The target was the hemerythrin HHE cation binding domain-containing protein from Maricaulis.

Target sequence: MFQDVDAFDHDEQALFSALDTALQDGLASPTGRSAYHRAMAALDQLVEDREERLYSPLAADPLTRDYISRLDGQIHGVSGRIDILRTHIELGLMSASENHADLDASLLRLVRQLRARFRREAVLIPVYAGWLDRSANLTEAAL

Starting nanobody, numbered sequentially rather than by an antibody scheme: DVQLQASGGGSVQAGGSLRLSCVASQNLLYSNQVGWYRQVPGSQRERVALIRSVTIEYAGSVEGRFTISRDNAKNSIYLQMNNLKPEDSAVYYCRALWLLAYWGQGTQVTVSS

Folding the sequences together gives this model.
């Protein structure tokens, strides 16, 4: 098992576990709000880690860079919708007279957009596993 | 393909101010994260300031002195640097993150005693 493949799956599970708690408890509750903030911290870390460890290496490899470029283009729209929903929720949570039912509906839409994003990225996990194997073999051959 | 163009560097006396600008070829509204990094020769590039949605983070060494902002209508991010110190001298880079990270060309900041 390639070491980074398990880490990517674990981090995604942590994100969606926190999002599920936030949906279940609702953003009117302290536990729901805490879970939401944990989820956003996990998302921010996940996006950084995947760029460094998954996407950037594949973008540099001639065998995979066209796939990465196409996926990057597809992600721009989804990322925009995610940012709009996240901003709406976070500004609403700072308001003293927020409509929590409206924020919970926005949270559900956010979770759907995040699942769509990571479903698009999931096709790269086996590609990354193959890249790790090729990279190890090329290093041995160069010796 | 996303292009970032950083500007606004220069030489200034300690205690002075500079404002850096970074213009993107695409709408920065859709970026997950935008920020400023800096690098002195022989060191790794370090994060200075970052925007994620409405959350802003600063390196401890610049907090209270630097202010990052984003203007999505102009596809721009800015770094207002006040009370500059000689240790702030570096090449400053803007960065935007979608799936891939895109970096601006550096802009030199030099703070003299």
């Amino acid at each position: 098992m390639f070491q980074d493949v398990d880490a990517f799956d674990h981090d995604e599970q942590a994100l969606f576990s926190a999002l599920d708690t936030a949906l279940q408890d609702g953003l009117a509750s302290p536990t729901g709000r805490s879970a939401y903030h944990r989820a956003m911290a996990a998302l921010d870390q996940l996006v950084e880690d995947r760029e460094e460890r998954l996407y950037s290496p594949l973008a540099a490899d001639p065998l995979t860079r066209d796939y990465i470029s196409r996926l990057d283009g597809q992600i721009h729209g989804v990322s925009g919708r995610i940012d709009i929903l996240r901003t709406h929720i976070e500004l609403g949570l700072m308001s003293a007279s927020e409509n929590h039912a409206d924020l919970d509906a926005s949270l559900l839409r956010l979770v759907r957009q995040l699942r769509a994003r990571f479903r698009r990225e999931a096709v790269l996990i086996p590609v990354y596993a193959g890249w790790l194997d090729r990279s190890a073999n090329l290093t041995e051959a160069a010796l | 393909d996303v292009q970032l163009q950083a500007s606004g560097g220069g030489s200034v006396q300690a205690g002075g101010s500079l404002r850096l600008s970074c213009v993107a070829s695409q709408n920065l509204l859709y970026s997950n994260q935008v920020g400023w990094y800096r690098q002195v020769p022989g060191s790794q590039r370090e994060r200075v300031a970052l925007i994620r949605s409405v959350t802003i983070e600063y390196a401890g060494s610049v907090e209270g002195r630097f202010t990052i902002s984003r203007d999505n209508a102009k596809n721009s991010i800015y770094l207002q640097m006040n009370n500059l110190k000689p240790e702030d001298s570096a090449v400053y880079y803007c960065r935007a993150l979608w799936l891939l990270a895109y970096w601006g060309q550096g802009t030199q900041v030099t703070v003299s005693s």

All structures and outcomes here were computational predictions, and no binding was measured.

In the first trial, Thr55Val, Leu99Ile and Leu100Val were together predicted to weaken binding. In the binder's CDR3, Leu99 and Leu100 had nestled around target Tyr55, each making a backbone hydrogen bond to target Asp72. Both bonds disappeared and the shorter Val100 only grazed the surface, which probably mattered more than losing a faint CDR2 contact at position 55. The starting design remained the incumbent.

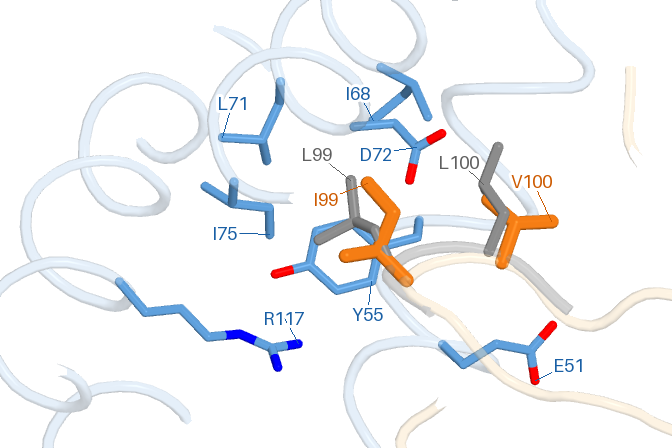
Leu99Ile and Leu100Val near target Tyr55 and Asp72, with old side chains gray, new ones orange and target residues blue. These views use one predicted model apiece and draw its polar contacts as dashes; some don't hold up in repeat predictions, and the text doesn't count them.

The pairing of Tyr30Asn and Thr55Ser merited a look, as it improved predicted binding and became the incumbent. In CDR1, Tyr30 had rested on target Gly80, whereas Asn30 also touched target His76, perhaps fitting the helix more closely. Ser55 made no lasting contact, although neither substitution was tested alone.

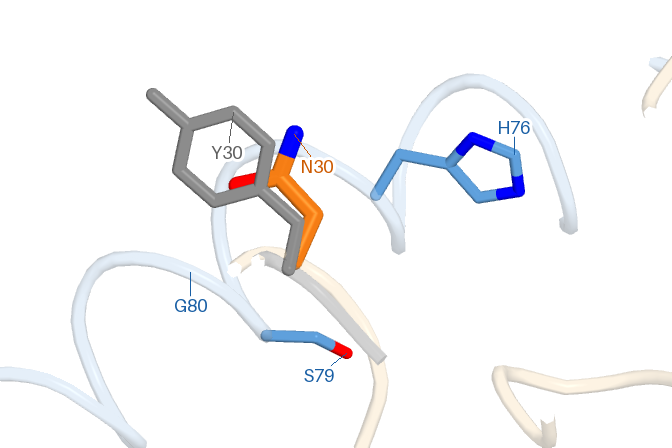
Tyr30Asn beside target His76, Ser79 and Gly80.

The Ser31Arg, Leu100Thr variant was classed as sharply lowering predicted affinity. It had no reliable pose. Binder Ser31 had only brushed target Asp83, but Leu100 had covered target Tyr55, Ala59 and Ile68, a nonpolar patch probably ill served by a small, polar threonine.

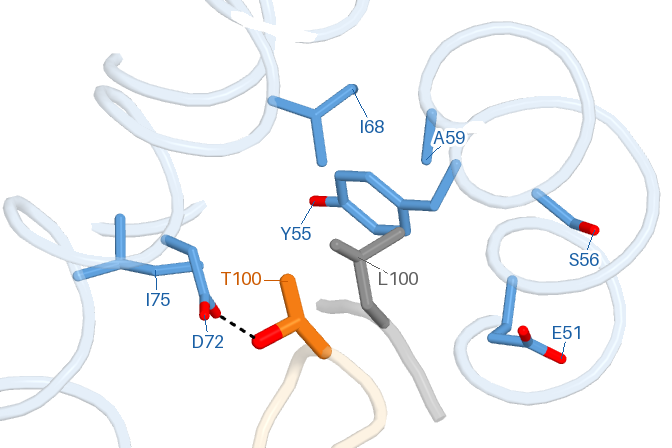
Leu100Thr near target Tyr55, Ala59 and Ile68.

With Asn32Ser, Arg52Lys and Ala101Tyr in place, modelled binding was far weaker than the incumbent's. Binder Asn32 had hydrogen-bonded to target Ser79 and Arg117, Arg52 had formed a salt bridge with target Asp44, and Ala101 had sat against target Glu51. Lost bonds or crowding by tyrosine were plausible causes, but no dependable pose emerged to distinguish them.

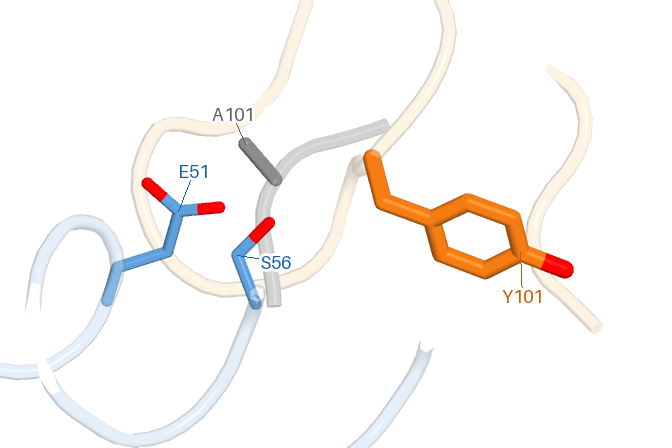
Ala101Tyr, laid onto the earlier pose, near target Glu51 and Ser56.

In the calculations, Ser53Ala with Val54Ile appeared to boost binding, and both were carried forward. These CDR2 positions kept their target partners: Arg86 for residue 53, and Thr87, Glu90 and Leu91 for residue 54. The more hydrophobic pair may simply have filled the same site better.

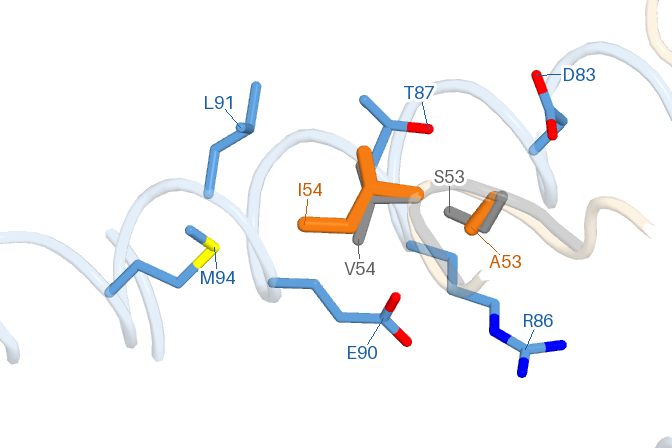
Ser53Ala and Val54Ile beside target Arg86, Thr87, Glu90 and Leu91.

In the computational screen, Ser55Leu with Leu100Tyr was predicted to weaken binding greatly. Binder residue 55 still skimmed target Glu90, and Tyr100 kept leucine's partners and its backbone bond to target Asp72. The contacts did not explain the loss.

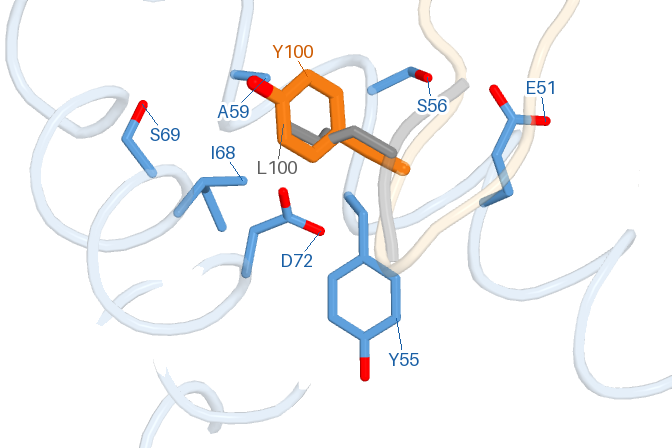
Leu100Tyr among target Tyr55, Ala59, Ile68 and Asp72.

Arg52Tyr, Trp98Thr and Ala101Lys merited a look, as together they severely impaired predicted binding. The model could not place this variant with confidence. It had given up the charge that paired with target Asp44 and the large ring that lay on target His76, and any benefit from lysine near target Glu51 evidently fell short.

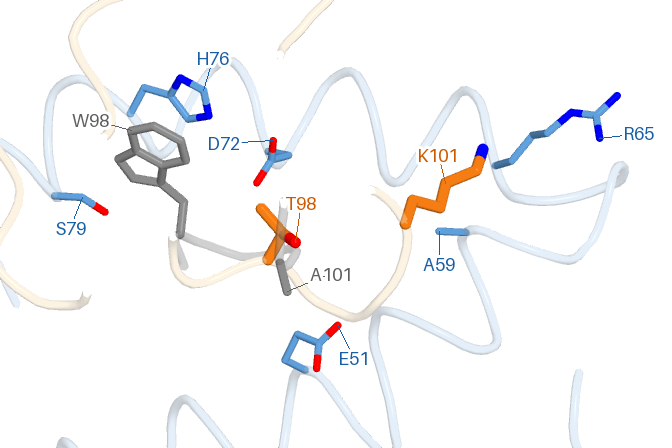
Trp98Thr and Ala101Lys, laid onto the earlier pose, near target His76 and Glu51.

The Ile54Pro, Leu99Ser variant was classed as strongly affinity-lowering in the model. Its placement was uncertain. Serine could hardly replace binder Leu99 against target Tyr55 and Leu71, while proline may have distorted CDR2 where Ile54 had met target Leu91.

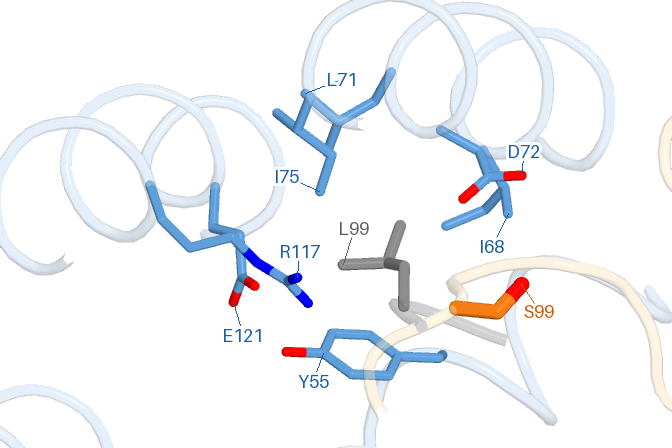
Leu99Ser near target Tyr55, Leu71 and Asp72.

With Asn30Ser and Tyr102Thr in place, predicted binding fell far below the incumbent's. No trustworthy pose remained. Binder Asn30 had touched target Gly80, and Tyr102 had both leaned on and hydrogen-bonded to target Asp72, so the shorter replacements may have lacked the reach.

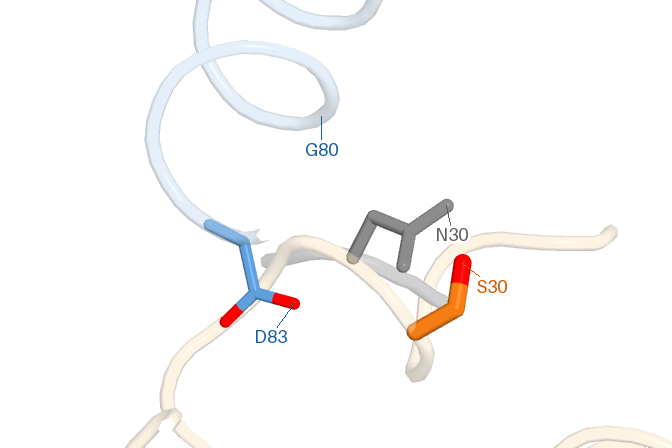
Asn30Ser, laid onto the earlier pose, near target Gly80 and Asp83.

In the calculations, Gln33Arg with Tyr102Asn appeared to compromise binding badly. Binder Gln33 had hydrogen-bonded to target Glu48, so arginine offered a complementary charge, yet no convincing complex formed. Either its bulk or the renewed loss of Tyr102 from target Asp72 could have been responsible.

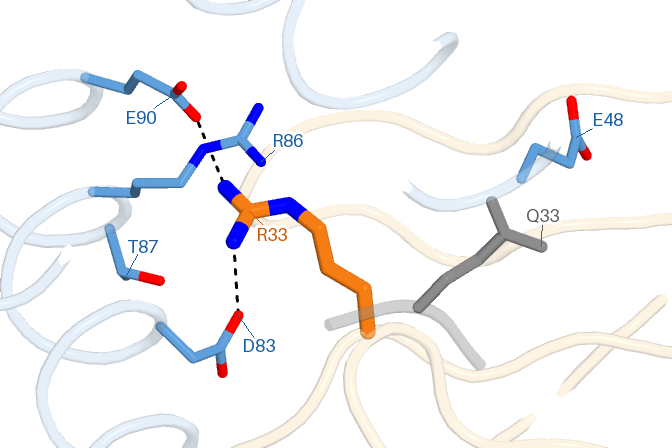
Gln33Arg, shown with target Glu48, Asp83 and Arg86.

In the screen, Leu29Val, Asn32His and Ile56Thr were predicted to strengthen binding, and all three entered the incumbent. Binder Asn32 had by then made only glancing contacts, whereas His32 lay against target Leu43, Asp44 and Val47 and hydrogen-bonded to Asp44. A ring able both to pack and to donate a hydrogen bond was the likeliest source of the gain, though it was not isolated. Val29 gained light contact with target Gly80 and Asp83, while Thr56 stayed off the interface.

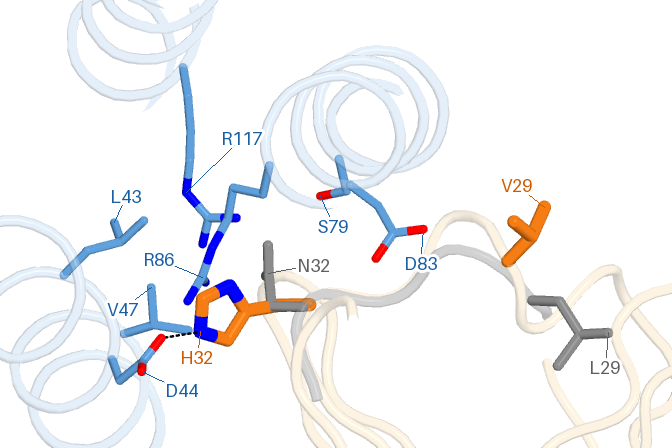
Asn32His and Leu29Val near target Leu43, Asp44, Val47 and Asp83.

Gln33Glu with Leu97Phe merited a look, as it greatly impaired predicted binding. Binder Phe97 retained leucine's contacts with target Val47, Glu48 and Glu51. Glu33, however, replaced a hydrogen bond to target Glu48 with a nearby like charge, suggesting repulsion.

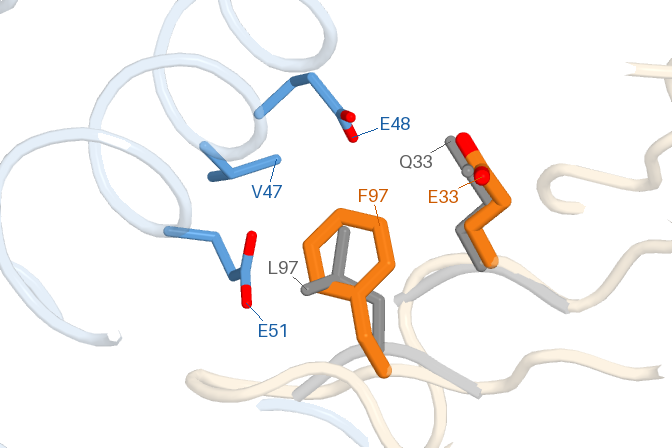
Gln33Glu and Leu97Phe facing target Val47, Glu48 and Glu51.

The Arg52Tyr, Ala53Pro, Leu97Glu variant was classed as steeply lowering predicted affinity. It yielded no credible pose. Besides removing the salt bridge to target Asp44 and constraining CDR2 with proline, it put a carboxylate where the binder had faced target Glu48 and Glu51. Any of these could have hurt.

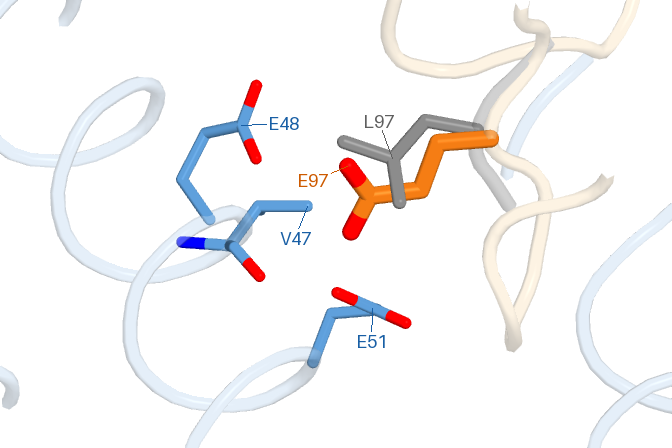
Leu97Glu, laid onto the earlier pose, near target Val47, Glu48 and Glu51.

With Ala53Ile and Leu97Phe in place, computed binding was much weaker than the incumbent's. The pose was unresolved, but both substitutions added bulk, at positions that had faced target Arg86 and Val47 respectively. Phenylalanine had been accommodated before, albeit in another losing variant, which cast some suspicion on crowding by Ile53.

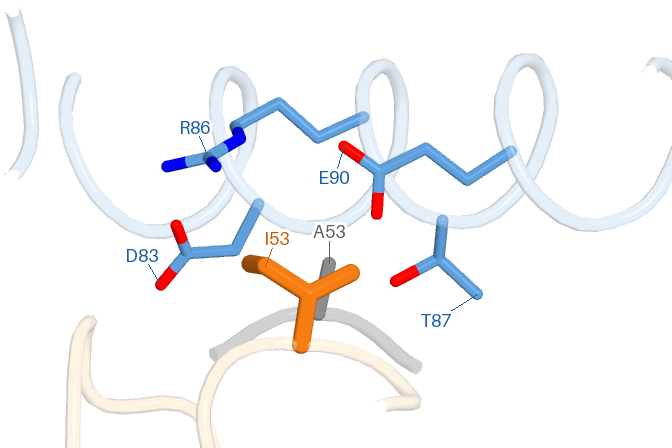
Ala53Ile near target Arg86, Thr87 and Glu90.

In the calculations, Arg52Lys with Ala53Ser appeared to compromise binding. Binder Lys52 preserved the salt bridge to target Asp44, and Ser53 even added hydrogen bonds to target Thr87 and Glu90. The contacts alone did not account for the decline, although polar groups must give up water to bind, and new bonds need not repay that cost.

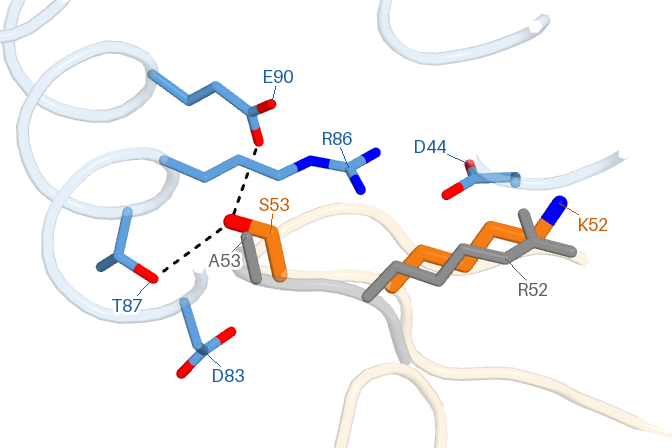
Arg52Lys and Ala53Ser beside target Asp44, Arg86, Thr87 and Glu90.

In the screen, Arg95Ser, Leu97Met and Tyr102Lys were predicted to weaken binding drastically. No secure pose was found. Binder Arg95 had formed salt bridges with target Glu48 and Glu51, which serine could not reproduce. Changing Leu97 beside those same glutamates, and Tyr102 at target Asp72, may have compounded the loss.

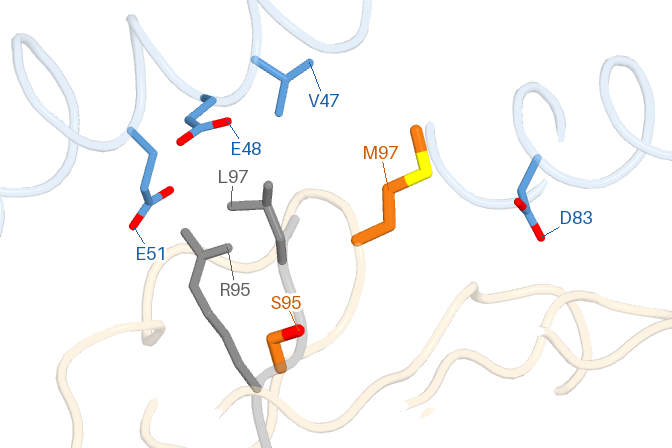
Arg95Ser and Leu97Met near target Val47, Glu48 and Glu51.

Asn30Arg with Leu100Asn merited a look, as it heavily impaired predicted binding. The complex could not be modelled confidently. A long, charged residue replaced binder Asn30 next to target His76, and polar Asn100 was probably a poor match for the patch around target Tyr55 and Ile68.

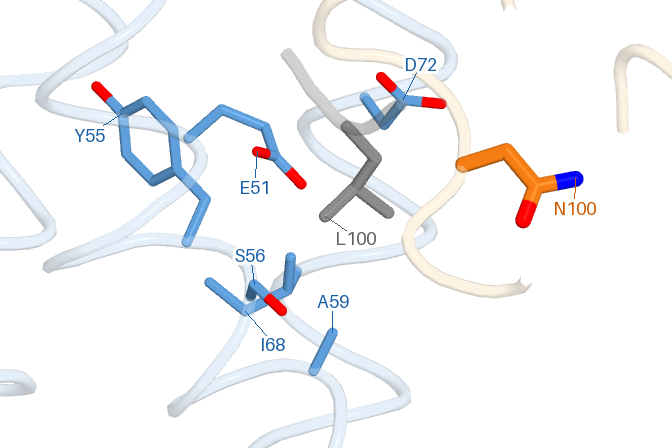
Leu100Asn, laid onto the earlier pose, near target Tyr55, Ala59 and Ile68.

The best design was therefore the incumbent from the eleventh trial, carrying Leu29Val, Tyr30Asn, Asn32His, Ser53Ala, Val54Ile, Thr55Ser and Ile56Thr. It was predicted to bind far better than the starting nanobody, with a confidently modelled interface.

Final sequence: DVQLQASGGGSVQAGGSLRLSCVASQNLVNSHQVGWYRQVPGSQRERVALIRAISTEYAGSVEGRFTISRDNAKNSIYLQMNNLKPEDSAVYYCRALWLLAYWGQGTQVTVSS

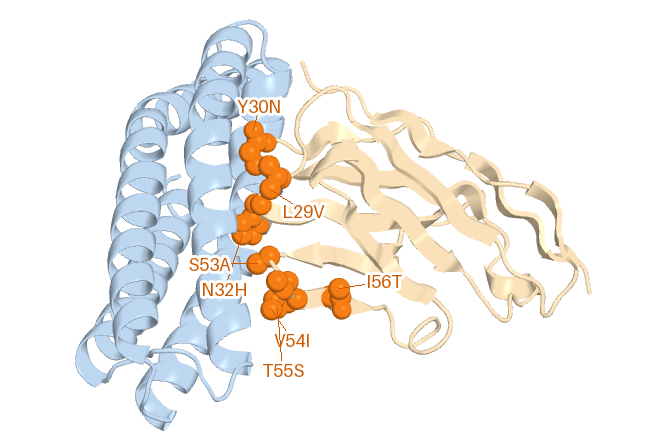
The final complex, with the target pale blue, the binder pale orange and the side chains that differ from the start as orange spheres.

On this helical, largely acidic surface, the predictions favored keeping CDR3 intact. Binder Leu99 and Leu100 covered the nonpolar patch of target Tyr55, Ala59, Ile68, Leu71 and Ile75, while their backbones and Tyr102 bonded to target Asp72. Binder Trp98 lay on target His76, with Leu97 against target Val47 and a small Ala101 against target Glu51. The target's acids were met by positive charges or hydrogen-bond donors: Asp44 by binder Arg52 and His32, Glu48 by Gln33 and Arg95, Glu51 by Arg95, and Asp83 by framework Arg70.

The predicted gains came from CDR1 and CDR2, with a compact asparagine at binder position 30, histidine at 32, a small nonpolar alanine at 53 and a hydrophobic isoleucine at 54. The predictions disfavored variants that put acids near target Glu48, replaced the binder's CDR3 leucines or Tyr102, removed Arg52 or Arg95, or brought proline into CDR2. Because substitutions were always made in groups, these preferences were inferred from combinations rather than established for single residues.